# A Nanobody at the Surface of a Mussel Sequestosome-1-like Protein

A helical leucine, joined by a second leucine near the start of the chain and a valine from a loop, marks this site on the sequestosome-1-like protein of Mytilus. The starting binder, a nanobody, rests a tyrosine against all three.

Target: MSLTVKAFLVKKGEEKREIRRFSVPADVSTSFSHLQEKILETYPSLKQGNFNLFWTDPDGDQIAFSTDKELTEALGFVENGVFKIKIKETKREDCEQEK

Starting nanobody: QVQLVESGGGLVQAGDSLRLSCAASGRSLDNFIIAWFRQAPGKEREFVAAINVLLDRTYYADSVRGRFTISKDNAKNTVNLRMNSLKSEDTAIYYCAAIAPYALRRAIKNGTDGYWGQGTQVTVSS

All structures and outcomes here come from computation, and none from experiment. Numbering is sequential along each chain, not an antibody scheme. Substitutions are always in the binder, and each mutant is compared with the parent sequence, the best design so far.

## The hydrophobic patch and neighboring helix

The first mutant changes leucine 55 to glutamate, arginine 57 to asparagine and tyrosine 102 to glutamate. The leucine touches target Lys69 and Thr72, the arginine pairs with target Glu73, and the tyrosine covers target Ser2, Leu3, Ala26, Ser29, Leu75 and Val78. The combination produces far looser predicted binding, with no reliable pose. A charge on the hydrophobic patch is one plausible cause.

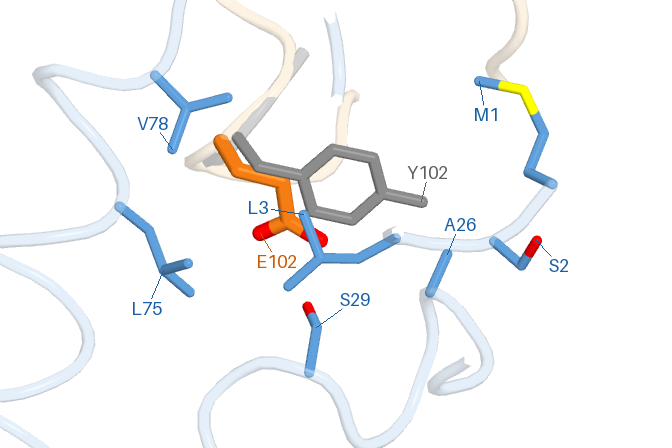
Tyrosine 102 to glutamate, laid onto the earlier pose near target Leu3, Leu75 and Val78, with the old side chain gray, the new orange and target residues blue. Only one of the repeated predictions is pictured each time, with dashes for its possible hydrogen bonds; only those that persist from model to model count as bonds in the text.

Next come leucine 55 to phenylalanine, tyrosine 102 to leucine and proline 101 to isoleucine, the proline lying against target Thr30 and Thr72. This binder is predicted to underperform the parent by far and finds no dependable placement. Hydrophobic character alone seems insufficient, so shape probably matters.

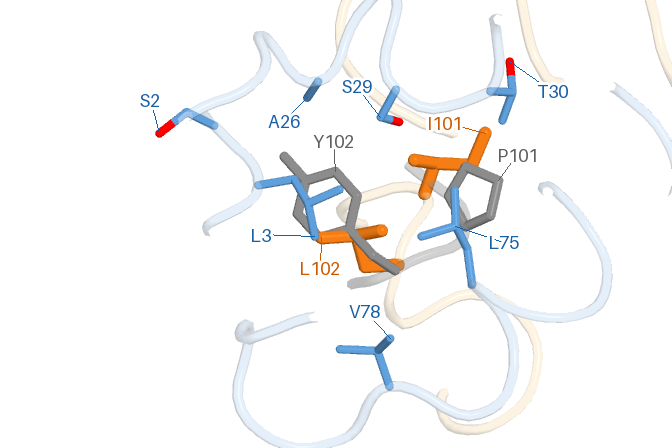
Tyrosine 102 to leucine and proline 101 to isoleucine, near target Thr30, Leu75 and Val78.

Leucine 54 to glutamate and arginine 105 to glutamate alter contacts with target Lys69 and Thr72, and with target Gly76, Phe77 and Glu79, respectively. The computed effect is a large reduction in binding, with no clear pose. Repulsion from target Asp68 and Glu79 may contribute.

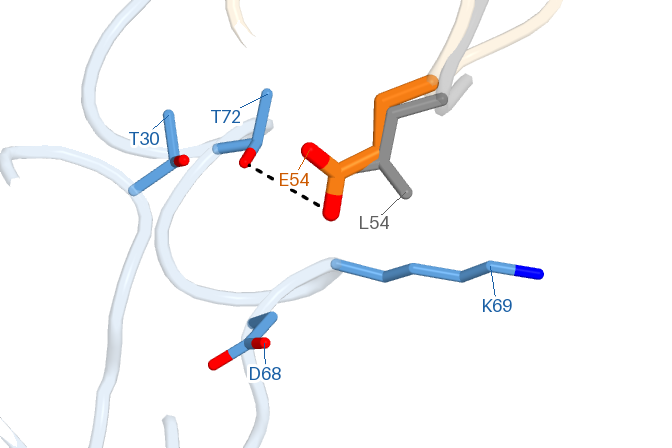
Leucine 54 to glutamate beside target Asp68, Lys69 and Thr72.

Asparagine 31 to serine replaces a hydrogen-bond partner of target Asp27 and Thr30. It comes with leucine 55 to glutamate on the helix and glycine 114 to leucine, just within reach of target Met1. These yield a binder expected to grip less firmly. The serine keeps both bonds, but the glutamate loses target Lys69 and binder Arg57 loses its salt bridge, perhaps disturbed by the added acid.

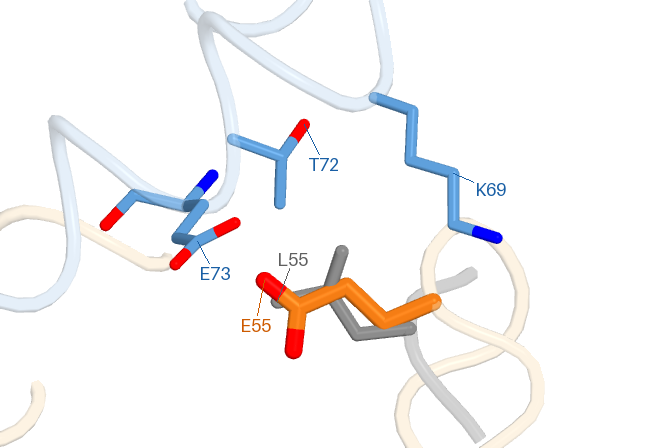
Leucine 55 to glutamate beside target Lys69, Thr72 and Glu73.

## The rim of the site

Arginine 105 to valine removes the salt-bridge partner of target Glu79, while glycine 114 to tryptophan adds bulk near target Met1. The change is about neutral for predicted binding. The valine still touches Glu79 and the tryptophan makes no lasting contact, suggesting that this bridge is dispensable.

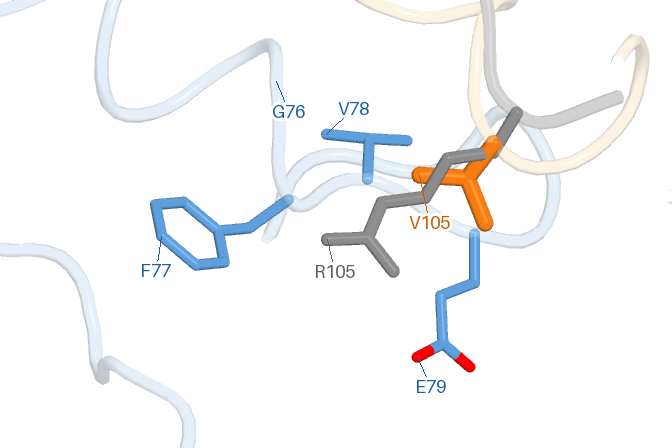
Arginine 105 to valine near target Gly76, Phe77 and Glu79.

Leucine 54 to asparagine and proline 101 to methionine, both at target Thr72, accompany alanine 100 to tyrosine, which replaces a residue grazing target Ala26 and Ser29. By prediction, the set is a non-event for binding. The tyrosine reaches target Met1, Ala26 and Asp27, and the methionine moves to target Leu75 and Gly76, possibly offsetting the asparagine's reduced contact.

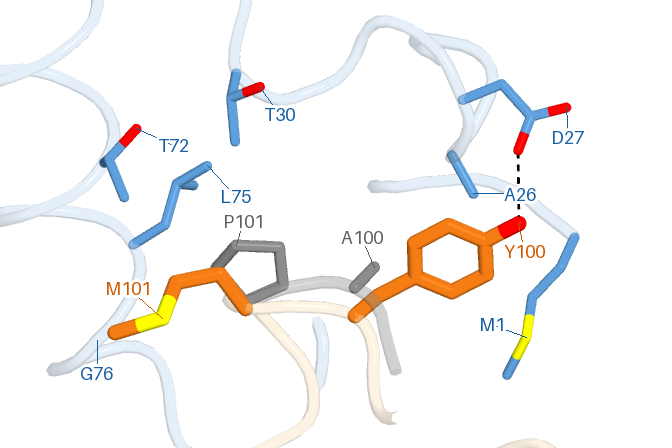
Proline 101 to methionine and alanine 100 to tyrosine, among target Met1, Asp27, Thr72 and Leu75.

Leucine 54 to arginine, at target Lys69 and Thr72, is paired with arginine 105 to phenylalanine, at target Glu79. They produce roughly equivalent modelled binding. The new arginine bonds to target Thr30 and Asp68, while the phenylalanine only brushes target Gly76. Both positions appear to allow some variety.

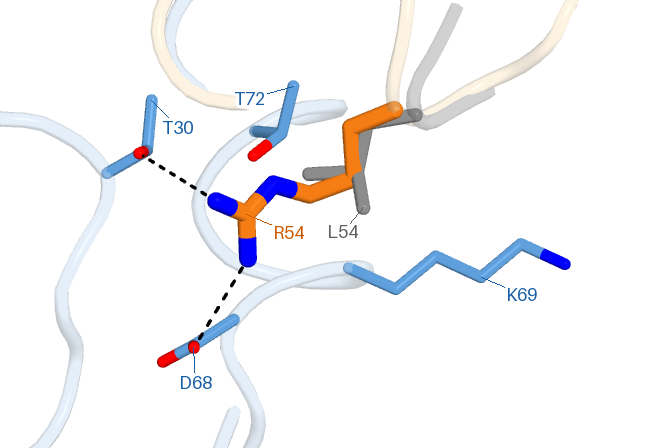
Leucine 54 to arginine among target Thr30, Asp68 and Thr72.

Another mutant combines leucine 54 to tryptophan, on the same helix, with aspartate 113 to isoleucine, against target Met1. It is predicted to fall far short of the parent and has no settled pose. A rigid indole may not fit where a flexible arginine does, though neither substitution is isolated.

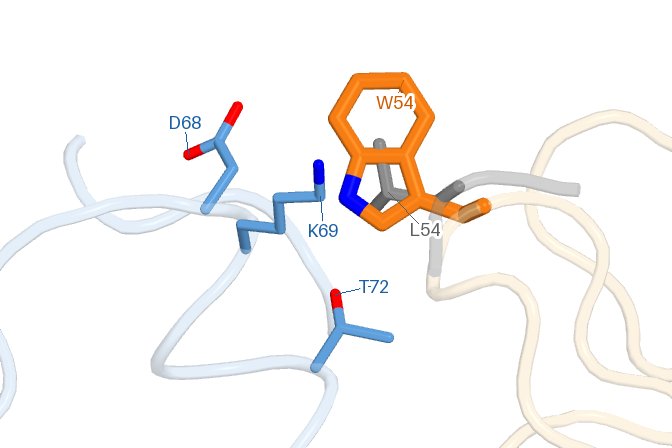
Leucine 54 to tryptophan beside target Asp68, Lys69 and Thr72.

## The patch and its polar borders

Tyrosine 102 to phenylalanine removes a hydroxyl from the residue that bonds to target Ser2's backbone. Alongside are asparagine 31 to isoleucine, at target Asp27 and Thr30, and alanine 100 to proline, near target Ala26. The predicted effect is an improvement, and all three enter the parent sequence. The phenylalanine keeps the whole patch and adds target Met1, the proline meets Met1 and Ala26, and the isoleucine lies against Asp27. Nonpolar packing apparently outweighs the lost hydrogen bonds.

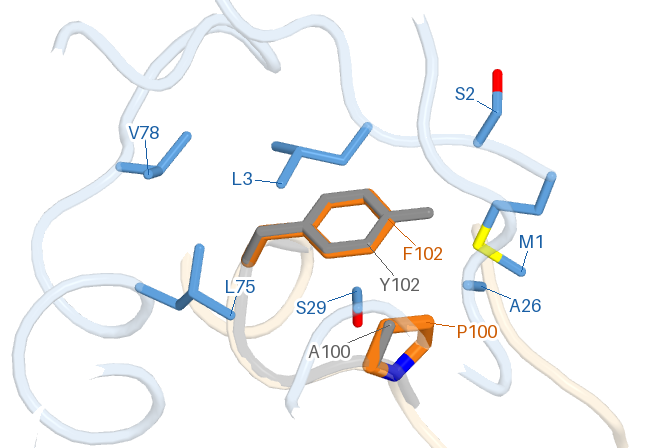
Tyrosine 102 to phenylalanine and alanine 100 to proline, near target Met1, Leu3, Ala26 and Leu75.

Leucine 55 to arginine and arginine 57 to leucine swap the residues facing target Lys69, Thr72 and Glu73, while glycine 114 to glutamate sits near target Met1. The resulting binder is expected to grip far less firmly and lacks a trustworthy pose. The swap may put like charges together at Lys69 while leaving Glu73 unpaired.

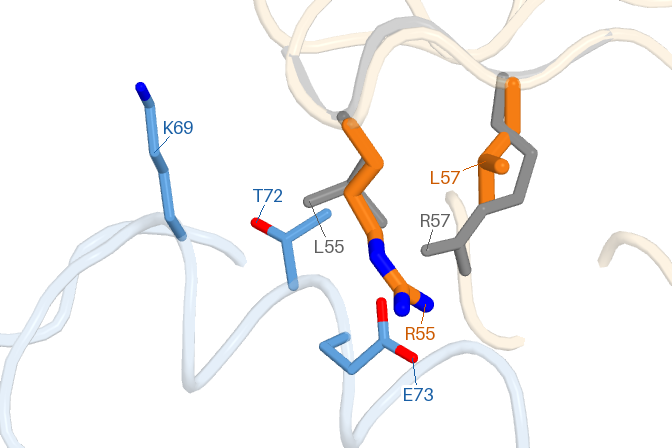
Leucine 55 to arginine and arginine 57 to leucine, laid onto the earlier pose beside target Lys69, Thr72 and Glu73.

Phenylalanine 32 to alanine removes a ring from target Ala26 and Asp27. It comes with arginine 105 to methionine, at target Gly76 and Glu79, and aspartate 113 to isoleucine, at the edge of target Met1. The change hurts predicted binding. All three new residues make only glancing contact, although binder Arg27 now pairs with target Asp27. Since position 105 has tolerated replacement, the missing ring is a reasonable suspect.

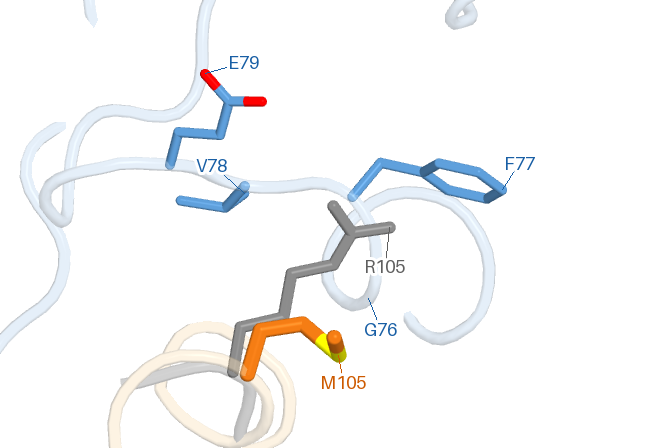
Arginine 105 to methionine near target Gly76 and Glu79.

Phenylalanine 32 to tyrosine modifies that same ring. It is joined by isoleucine 33 to valine, with no steady target contact, and asparagine 52 to leucine, just reaching target Thr72. The set counts as a predicted gain and is carried forward. The leucine settles onto Thr72 and binder Arg27 pairs with target Asp27, while the tyrosine and valine make no stable contact and binder Arg105 loses its bridge. Better helix packing may contribute.

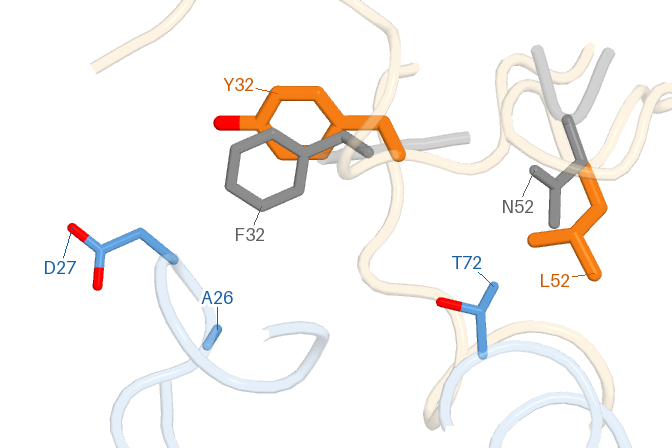
Phenylalanine 32 to tyrosine and asparagine 52 to leucine, near target Ala26, Asp27 and Thr72.

## Around target Thr72

Leucine 52 to isoleucine and proline 101 to glutamine both alter partners of target Thr72. They produce far looser computed binding. The isoleucine nearly loses contact, while the glutamine leaves target Thr30, bonds to Thr72's backbone and reaches target Leu75 and Gly76. A similar shift was tolerated with methionine, so polarity here or branching at position 52 may be responsible.

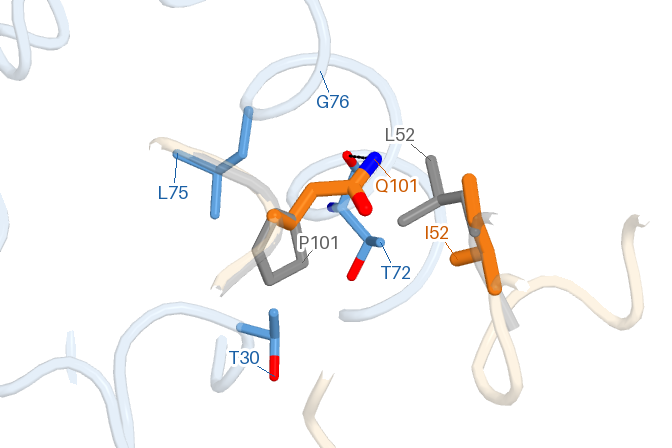
Proline 101 to glutamine and leucine 52 to isoleucine, around target Thr30, Thr72 and Leu75.

Leucine 52 to glutamate, again at target Thr72, accompanies aspartate 113 to proline, at target Met1. This binder is predicted to underperform the parent. Both contacts disappear, and the glutamate merely skims target Gly76. Leucine's shape and nonpolar surface seem to suit Thr72 better.

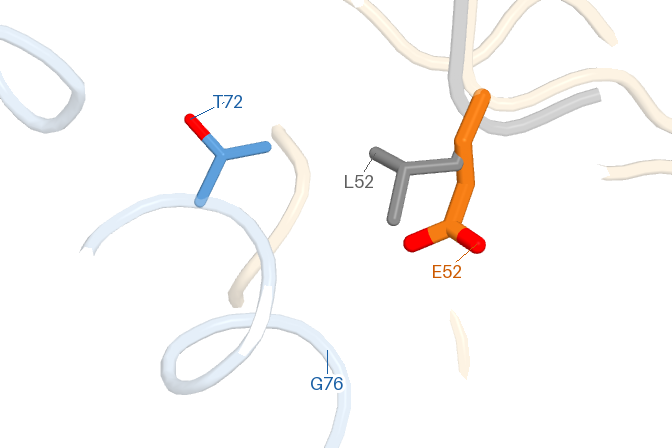
Leucine 52 to glutamate near target Thr72 and Gly76.

## Around target Met1 and Asp27

Leucine 29 to isoleucine and alanine 103 to leucine replace residues without steady target contacts. The modelled effect is an improvement, and both are kept. Of the two, only the new leucine reaches the target, faintly, at Met1. Binder Tyr32 now bonds to target Asp27, and binder Tyr115 takes over Met1 from binder Phe102 and Asp113, suggesting an indirect adjustment of the loops.

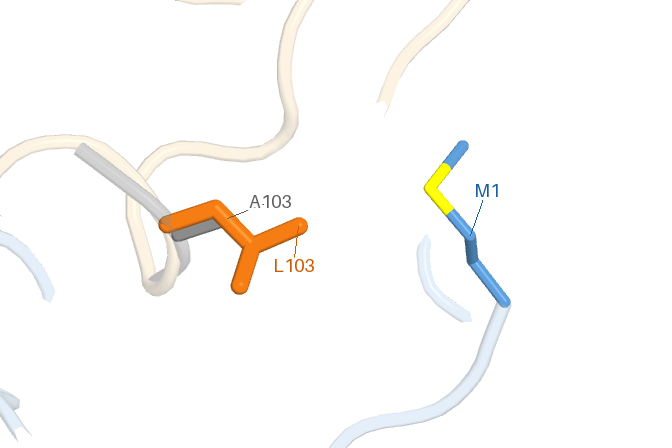
Alanine 103 to leucine near target Met1.

Tyrosine 32 to histidine replaces that partner of target Asp27, while leucine 104 to isoleucine alters a residue grazing target Gly76. They yield a binder expected to grip far less firmly. The isoleucine loses contact, the histidine turns to target Thr30, and binder Arg27 and Ile31 both release Asp27. The tyrosine may organize this group.

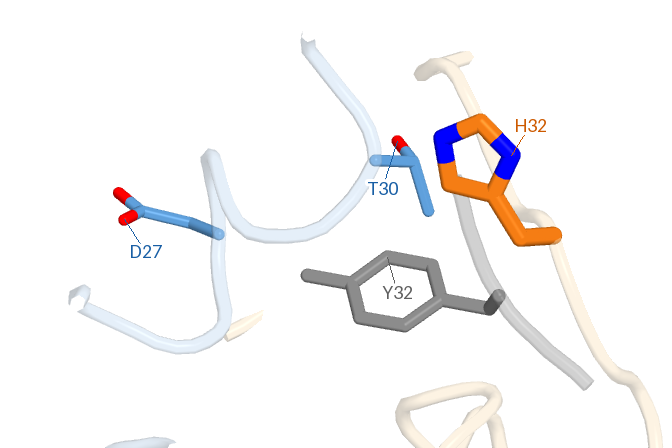
Tyrosine 32 to histidine near target Asp27 and Thr30.

Tyrosine 32 to serine, at target Asp27, comes with proline 101 to leucine, at target Thr30 and Thr72, and tyrosine 115 to phenylalanine, at target Met1. The change greatly hurts predicted binding. The phenylalanine holds Met1, but Asp27 again loses contacts, and the leucine shifts toward target Leu75 as binder Leu52 leaves Thr72. Either disruption could account for the decline.

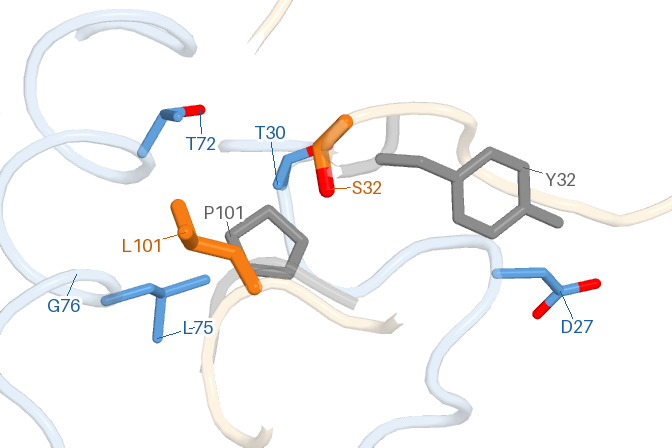
Proline 101 to leucine and tyrosine 32 to serine, near target Asp27, Thr72 and Leu75.

Isoleucine 31 to proline, at target Asp27, joins proline 100 to valine and tyrosine 115 to tryptophan, both at target Met1. Together they are a large predicted loss for binding. The valine keeps only target Ala26, the tryptophan loses contact, and Asp27 retains only its salt bridge. The new proline may distort the first binding loop.

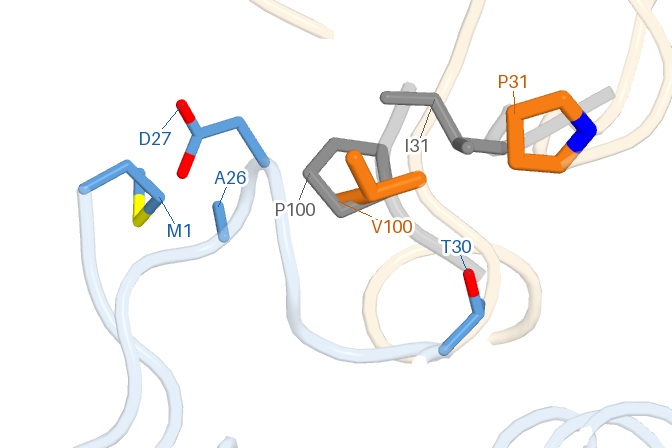
Proline 100 to valine and isoleucine 31 to proline, near target Met1, Ala26 and Asp27.

## What the site asks of a binder

The best design carries Ile29, Ile31, Tyr32, Val33, Leu52, Pro100, Phe102 and Leu103. It is predicted to bind far better than the start, with a confidently modelled interface.

Final nanobody: QVQLVESGGGLVQAGDSLRLSCAASGRSIDIYVIAWFRQAPGKEREFVAAILVLLDRTYYADSVRGRFTISKDNAKNTVNLRMNSLKSEDTAIYYCAAIPPFLLRRAIKNGTDGYWGQGTQVTVSS

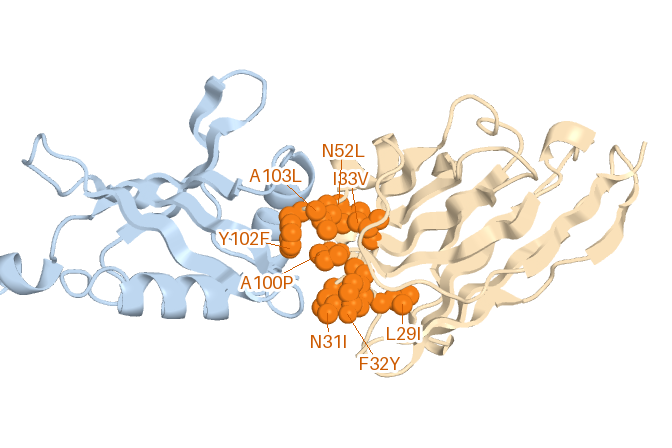
The final complex, with the target pale blue, the binder pale orange and side chains differing from the start as orange spheres.

The predictions favor an aromatic ring at binder position 102 over target Leu3, Leu75 and Val78, preceded by prolines at 100 and 101. They favor binder leucines at 52, 54 and 55 around target Thr72, with binder Arg57 pairing with target Glu73. Target Asp27 is best served by binder Arg27, Ile31 and Tyr32 together, and target Met1 by binder Pro100 and Tyr115. Binder positions 54 and 105 allow some latitude.

They disfavor acids facing the patch or helix, tryptophan at 54 and smaller residues at 32. Because every mutant combines substitutions, these preferences remain inferences.